The target was the TNase-like domain of Ribonuclease TUDOR 1 from Arabidopsis thaliana.

Target sequence: RRIPAVVEYVLSGHRFKLYIPKITCSIAFSFSGVRCPGRGEPYSEEAISVMRRRIMQRDVEIEVETVDRTGTFLGSMWESRTNVATVLLEAGLAKMQTSFGADRIAEAHLLEQAERSAKNQKLKIWEN

Starting nanobody, numbered sequentially along its chain: ELQLVESGGGLVQAGGSLTVSCAASGFTFSNTVMGWSRQAPGKERELVAAITGEDLTAYADTVKGRFTISRDNAKNTLYLQMNSLKPEDTAMYYCAKLTLVDDVWKPYWGQGTQVTVSG

Computed backbone of the complex, before any changes:
Amino acid sequence: RRIPAVVEYVLSGHRFKLYIPKITCSIAFSFSGVRCPGRGEPYSEEAISVMRRRIMQRDVEIEVETVDRTGTFLGSMWESRTNVATVLLEAGLAKMQTSFGADRIAEAHLLEQAERSAKNQKLKIWEN
Amino acid sequence: ELQLVESGGGLVQAGGSLTVSCAASGFTFSNTVMGWSRQAPGKERELVAAITGEDLTAYADTVKGRFTISRDNAKNTLYLQMNSLKPEDTAMYYCAKLTLVDDVWKPYWGQGTQVTVSG
Repeated sequence: RRIPAVVEYVLSGHRFKLYIPKITCSIAFSFSGVRCPGRGEPYSEEAISVMRRRIMQRDVEIEVETVDRTGTFLGSMWESRTNVATVLLEAGLAKMQTSFGADRIAEAHLLEQAERSAKNQKLKIWEN
Repeated sequence: ELQLVESGGGLVQAGGSLTVSCAASGFTFSNTVMGWSRQAPGKERELVAAITGEDLTAYADTVKGRFTISRDNAKNTLYLQMNSLKPEDTAMYYCAKLTLVDDVWKPYWGQGTQVTVSG
């Protein structure tokens, strides 16, 4: 079930602080099964910049799929009806985590398609 | 002063059910992210369920479909209904207040209540 949220802060290409207006509460949120390069790795800052331009202080919708051991909510995010993780995957700025399990991710086939497109074009993370 | 007091633990047979409760005081309960963590002997503490409001809940994969987190804001009480219990669910269960400090969750724990599932 998708719920409205506001992106308060972009912590990494795949990690965010979100405000949930319906319950007047902020949460730590991350994409299920999608990871951007870590600090110090190539393209880490570009992934953050792309996300800041796309979603910072914008209204988004989220779907919570699970929670990790530390309390970070894991799920999927849409902005203007676009699954935001596809923006990163199509640009070669993120990878899917094969160990996470596709059946736990909303629109997993769409994400896989976006990642495959970037791989075939040898974009960014896939350039070698 | 902040207090979280868990109760309702006990011994239950595999396949059985049990509800644990947490009485909270010393903070505005209704707008606080709450959760349940558990720690088995020799293992790290892990969050198994979280709730930000009655409509937004999340579960660790190991308990999804079997456990239900809920809250009663009028009574400042958090609940965890545990069904289809397995020996692997044996642990000390802790009520957790989750506060986001500098973009990192800072949990506050209660004393815990023991749940023991016999095979």

All structures and binding effects described here were computed, and none was measured.

## Variant 1: Position 53

With Gly53Ile in the binder's CDR2, predicted affinity fell. Glycine had only grazed target Ile23, and the mutant could not be placed reliably on the target. A branched side chain may not have fitted this loop, but no dependable contacts were available to show why. Gly53 stayed.

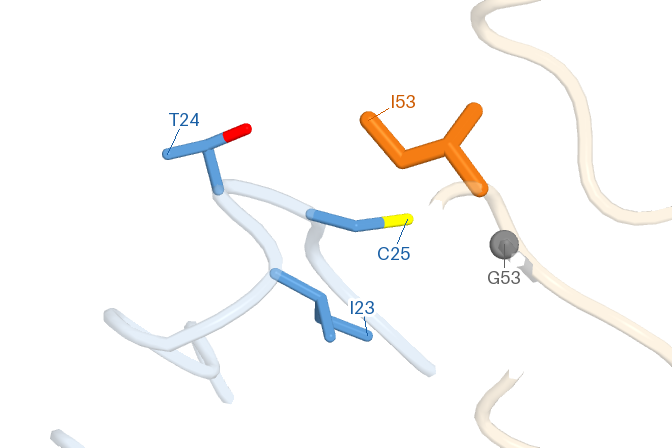
Gly53Ile near target Ile23, Thr24 and Cys25, with the old binder laid onto the new pose, the old residue gray, the new one orange and target residues blue. Throughout, dashed lines are the polar contacts of just the one model drawn; only those that persist from model to model count as bonds in the text.

## Variant 2: Position 54

Glu54Gly, one position along, improved the modelled interface and became the best design so far. Glutamate had made no lasting contact, while glycine lightly touched target Ile23. Binder Leu56 also settled against Ile23, although the salt bridge from binder Asp55 to target Lys22 disappeared. Glycine's backbone freedom may have let CDR2 sit better on this nonpolar patch.

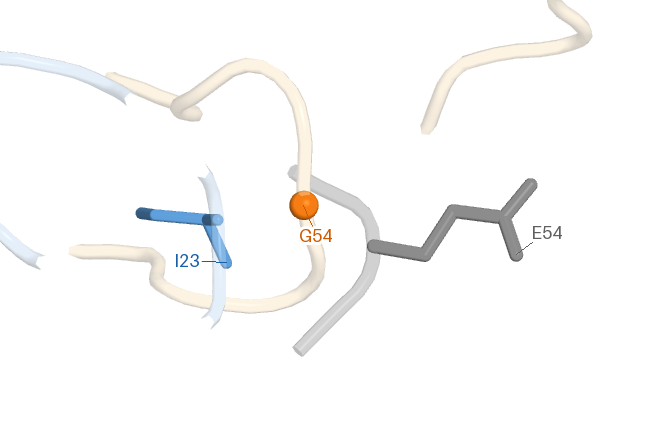
Glu54Gly beside target Ile23, with the old binder superimposed on the new pose.

## Variant 3: Position 54

Predicted affinity fell with Gly54Phe, so glycine was kept. The ring rested against target Ile23 more fully than glycine had, but binder Leu56 lost its contact there. Since glycine outperformed both glutamate and phenylalanine, loop shape probably mattered more here than direct contact.

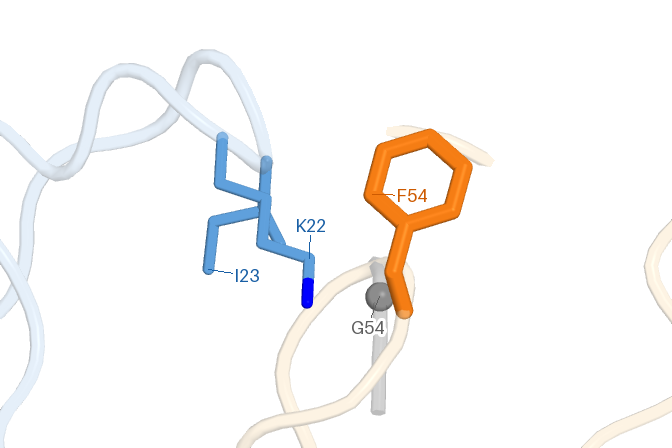
Gly54Phe with target Lys22 and Ile23.

## Variant 4: Positions 52 and 55

The modelled interface deteriorated with Thr52Met + Asp55Glu in CDR2, and both were discarded. Methionine reached beyond threonine's partner, target Ile23, to Ile27 and Phe73. Glutamate formed a salt bridge with target Lys22, which aspartate had only brushed. Losses elsewhere, including the salt bridge from binder Glu44 to target Arg69, may have outweighed these gains, though neither mutation could be blamed alone.

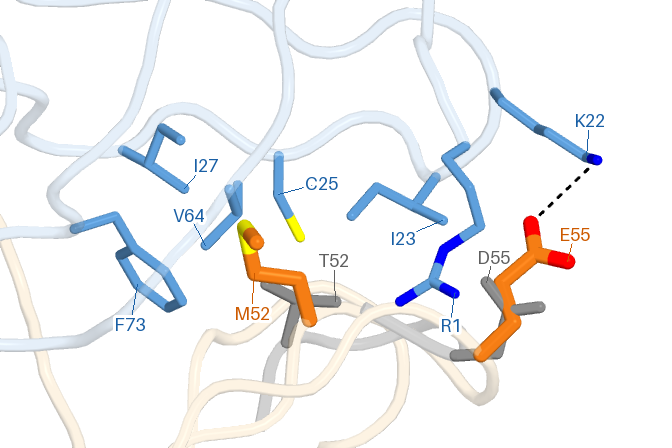
Thr52Met + Asp55Glu among target Lys22, Ile23, Ile27 and Phe73.

## Variant 5: Position 55

Asp55Gly lowered predicted affinity and was not kept. Aspartate's faint contacts with target Arg1, Lys22 and Ile23 vanished. Binder Thr52 also left target Ile23, and binder Leu56 left target Val64. A third consecutive glycine may have loosened CDR2 too much in this background.

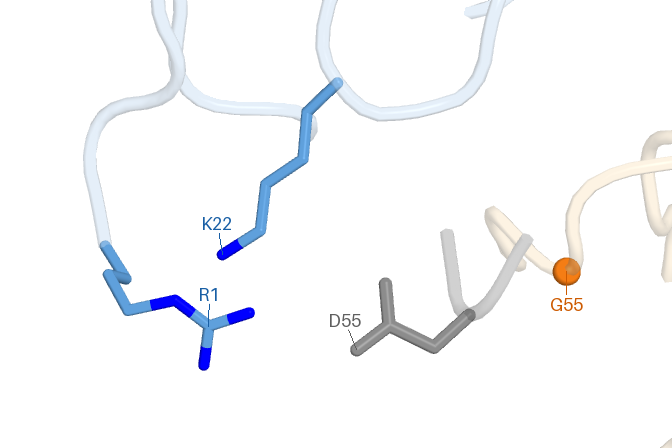
Asp55Gly near target Arg1 and Lys22.

## Variant 6: Position 103

Asp103Leu, in CDR3, left predicted affinity about the same, and aspartate remained. It had lain against target Leu11 and paired with the charge of target Lys17. Leucine gave up that salt bridge, contacted target Tyr9 as well as Leu11, and hydrogen-bonded through its backbone to target Arg15. The exchange appeared roughly even.

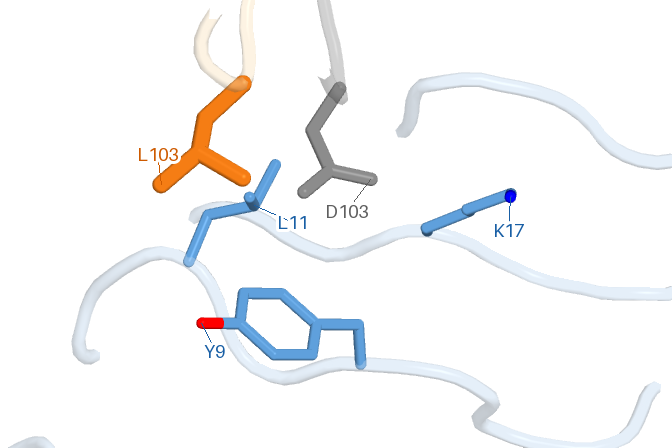
Asp103Leu with target Tyr9, Leu11 and Lys17.

## Variant 7: Positions 31, 55 and 105

Asn31Thr + Asp55Gly + Trp105Tyr, spanning all three CDRs, made little difference to predicted affinity and was set aside. Binder positions 31 and 55 lost only marginal contacts. Tyrosine retained tryptophan's contacts with target Ala28 and Gly71 and added Thr72 and Phe73, but lost Ile27 and the hydrogen bond to the Gly71 backbone. Because Asp55Gly alone had been unfavorable, the other mutations may have compensated.

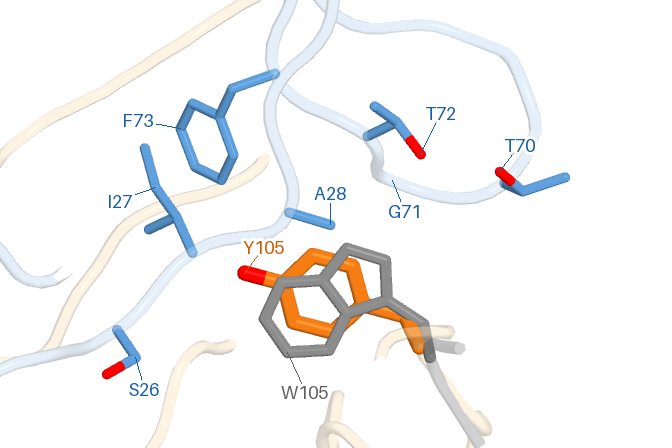
Trp105Tyr among target Ile27, Ala28, Gly71, Thr72 and Phe73.

## Variant 8: Position 52

With Thr52Ile, the modelled interface deteriorated, and threonine was retained. Isoleucine kept target Ile23 and added Cys25, Ile27 and Phe73, yet binder Leu56 came away from target Ile23 and Val64. The larger, wholly nonpolar side chain seemed to gain its contacts at a neighbor's expense.

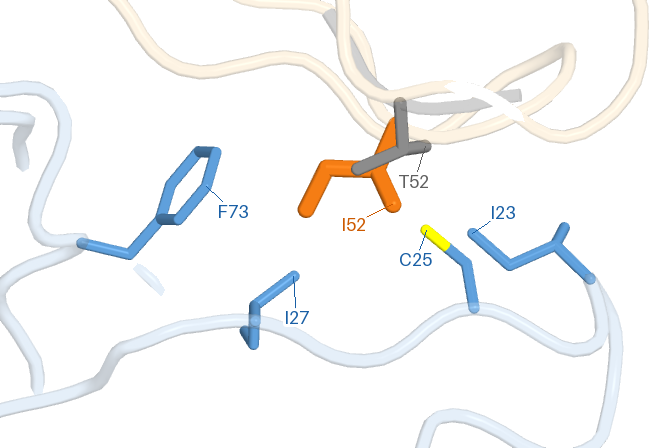
Thr52Ile facing target Ile23, Cys25, Ile27 and Phe73.

## Variant 9: Positions 57, 105 and 107

Predicted affinity rose slightly with Thr57Ala + Trp105Tyr + Pro107His, which became the best design so far. In CDR2, alanine skimmed target Val64 much as threonine had. In CDR3, tyrosine hydrogen-bonded to the target backbone at Ala28, whereas tryptophan had done so at Gly71. Histidine replaced a proline with no steady contact, leaning on target Thr70 and hydrogen-bonding to its backbone. Such polar rings plausibly suited the exposed backbone, but no single mutation could be credited.

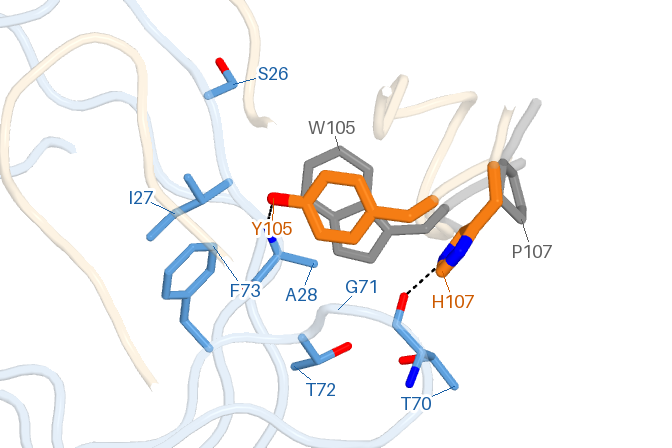
Trp105Tyr + Pro107His near target Ala28, Thr70 and Gly71.

## Variant 10: Positions 33 and 102

Val33Ile + Asp102Gly improved the modelled interface and was carried forward as the best design so far. In CDR1, valine had contacted target Phe73, whereas the longer isoleucine met target Cys25. Binder Ala50 and Thr52 also left Phe73. Position 102 in CDR3 had no stable contact before or after. The gain could have come from altered nonpolar packing, a more flexible or less charged CDR3, or both.

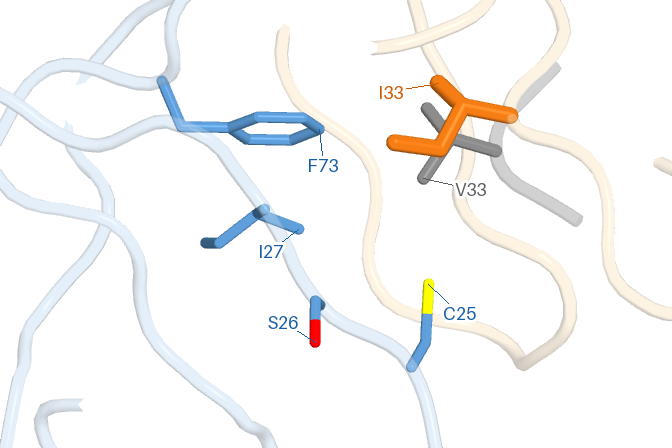
Val33Ile with target Cys25, Ser26, Ile27 and Phe73.

## Variant 11: Positions 52, 58 and 107

Thr52Val + Ala58Phe + His107Gln brought a fall in predicted affinity and was dropped. Valine added target Phe73 to threonine's contacts. Phenylalanine reached target Val64 but lost alanine's contacts with target Thr66 and Val67, while binder Leu56 withdrew from target Ile3 and Val64. Glutamine kept the hydrogen bond to target Thr70 without histidine's packing. Crowding in CDR2 was one possible cause, though the mutations were not separated.

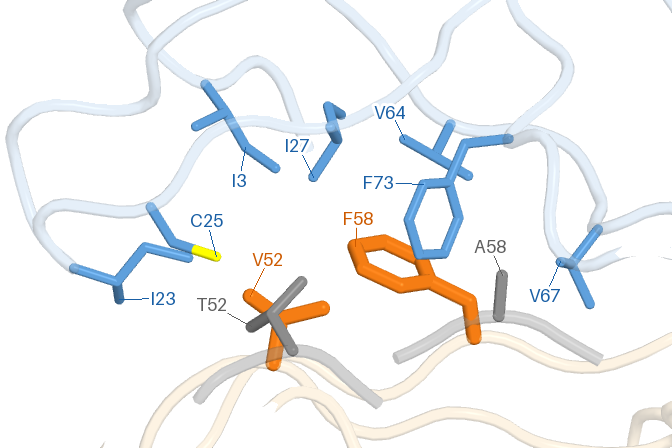
Thr52Val + Ala58Phe among target Ile3, Ile23, Val64, Val67 and Phe73.

## Variant 12: Positions 57 and 100

Predicted affinity held about level with Ala57Ile + Leu100Asp, and neither was adopted. Isoleucine just reached target Phe73, where alanine had lacked a steady partner. In CDR3, aspartate preserved leucine's contacts with target Lys17 and Ile27, adding a salt bridge to that lysine and a backbone hydrogen bond with target Ala28. The cost of stripping water from a charge, or the separation of binder Ile33 from target Cys25, may have cancelled the benefit.

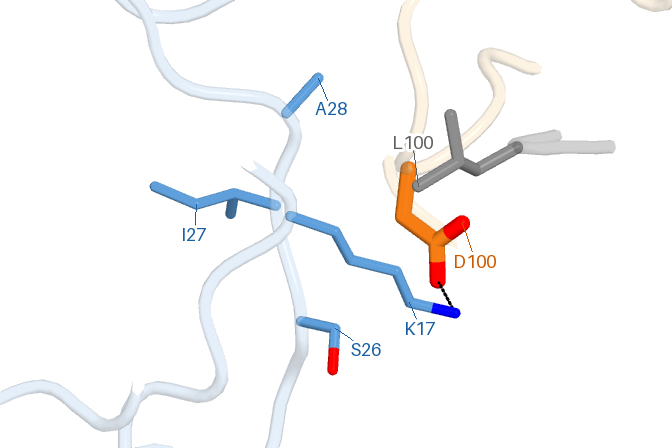
Leu100Asp beside target Lys17, Ser26, Ile27 and Ala28.

## Variant 13: Position 55

Asp55Gly, now in a different background, left predicted affinity essentially unchanged and was not kept. A glancing contact with target Ile23 disappeared, while the backbones of binder Tyr59 and Gly102 gained hydrogen bonds to target Val67 and Tyr9, respectively. The contrast with variant 5 suggested that this mutation's cost depended on the rest of the binder.

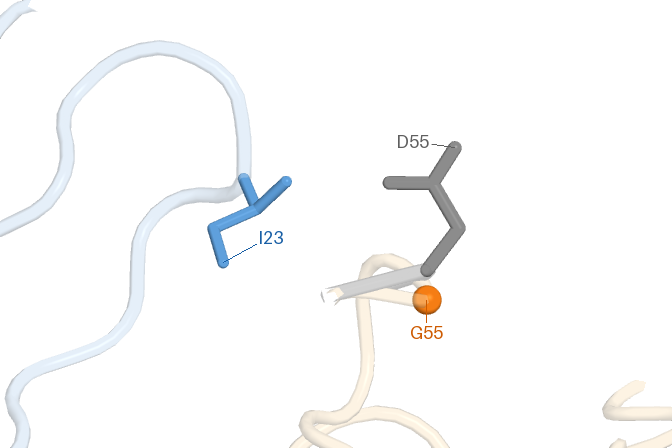
Asp55Gly beside target Ile23.

## Variant 14: Position 31

The modelled interface was about as good with Asn31Thr in CDR1, and asparagine stayed. Neither residue engaged the target steadily, which probably explained the tolerance. New contacts elsewhere, including binder Tyr105 against target Thr70, brought no evident advantage.

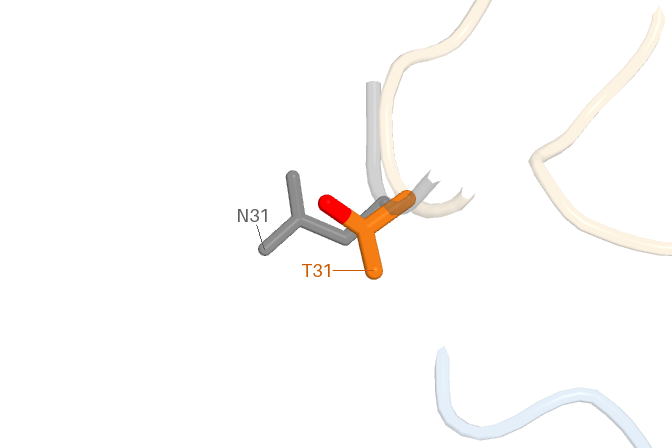
Asn31Thr, with no target residue close enough to be drawn.

## Variant 15: Positions 57 and 105

Ala57Thr + Tyr105Trp restored two starting residues, and the modelled interface deteriorated. Threonine regained a light touch on target Val64, and tryptophan moved the hydrogen bond from target Ala28 back to Gly71. Binder Ile33 and Ala58 lost target Cys25 and Thr66, respectively. Binder Ala57 and Tyr105 were retained as the better pair, although their separate contributions remained unknown.

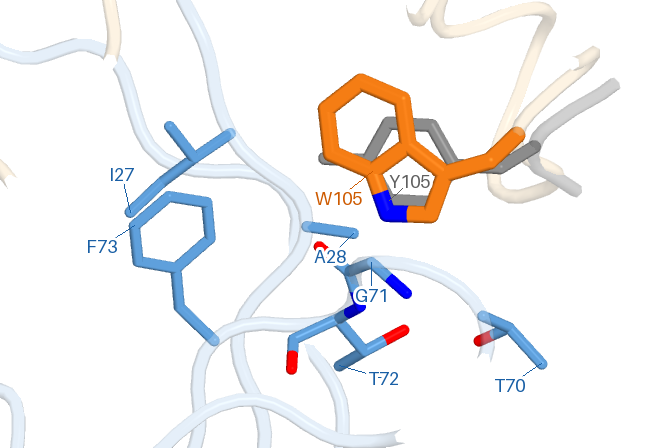
Tyr105Trp near target Ala28, Thr70 and Gly71.

## Variant 16: Position 55

Asp55Met produced no appreciable change in predicted affinity and was not adopted. Aspartate had grazed target Ile23, and methionine found no lasting partner. By this stage, the position appeared to contribute little.

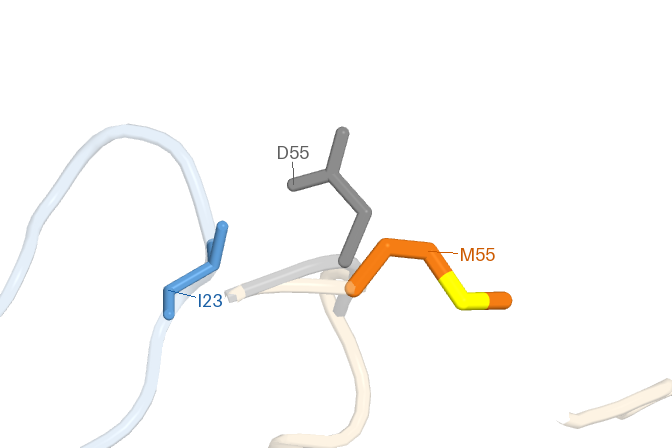
Asp55Met near target Ile23.

## The resulting design

The best design overall was variant 10, which carried Val33Ile + Glu54Gly + Thr57Ala + Asp102Gly + Trp105Tyr + Pro107His. Its modelled interface was far better than that of the starting nanobody and was predicted with moderate confidence.

Final sequence: ELQLVESGGGLVQAGGSLTVSCAASGFTFSNTIMGWSRQAPGKERELVAAITGGDLAAYADTVKGRFTISRDNAKNTLYLQMNSLKPEDTAMYYCAKLTLVGDVYKHYWGQGTQVTVSG

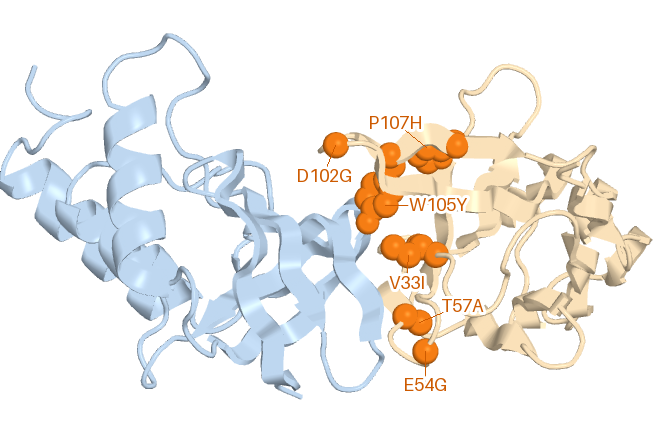
The whole final complex, with the target pale blue, the binder pale orange and side chains that differ from the start as orange spheres.

## What the predictions favored

The predictions favored modest side chains against the target's nonpolar surface. Binder Thr52 met target Ile23 and Cys25, binder Ile33 also met Cys25, and binder Leu56 covered target Ile3, Ile23 and Val64. The binder's small Ala58 fitted against target Thr66, Val67 and Phe73, and glycine was preferred at binder positions 53 and 54.

In CDR3, the favored combination offered hydrogen-bonding rings to the target backbone: binder Tyr105 at target Ala28 and binder His107 at target Thr70. Binder positions 100 and 103, near target Lys17 and Leu11, tolerated either leucine or aspartate in the variants tried. Other contacts present at both start and finish were binder Leu47 against target Arg69, the salt bridge from binder Asp61 to target Arg104, and hydrogen bonds from binder Tyr59 and Lys64 to target Thr66 and Glu65, respectively.

The predictions disfavored larger hydrophobic residues at binder positions 52 to 54, and possibly at 58. Where such residues could be placed, they made new contacts while binder Leu56 lost some of its own, so the models favored preserving the fit of the whole CDR2 loop over enlarging any one side chain.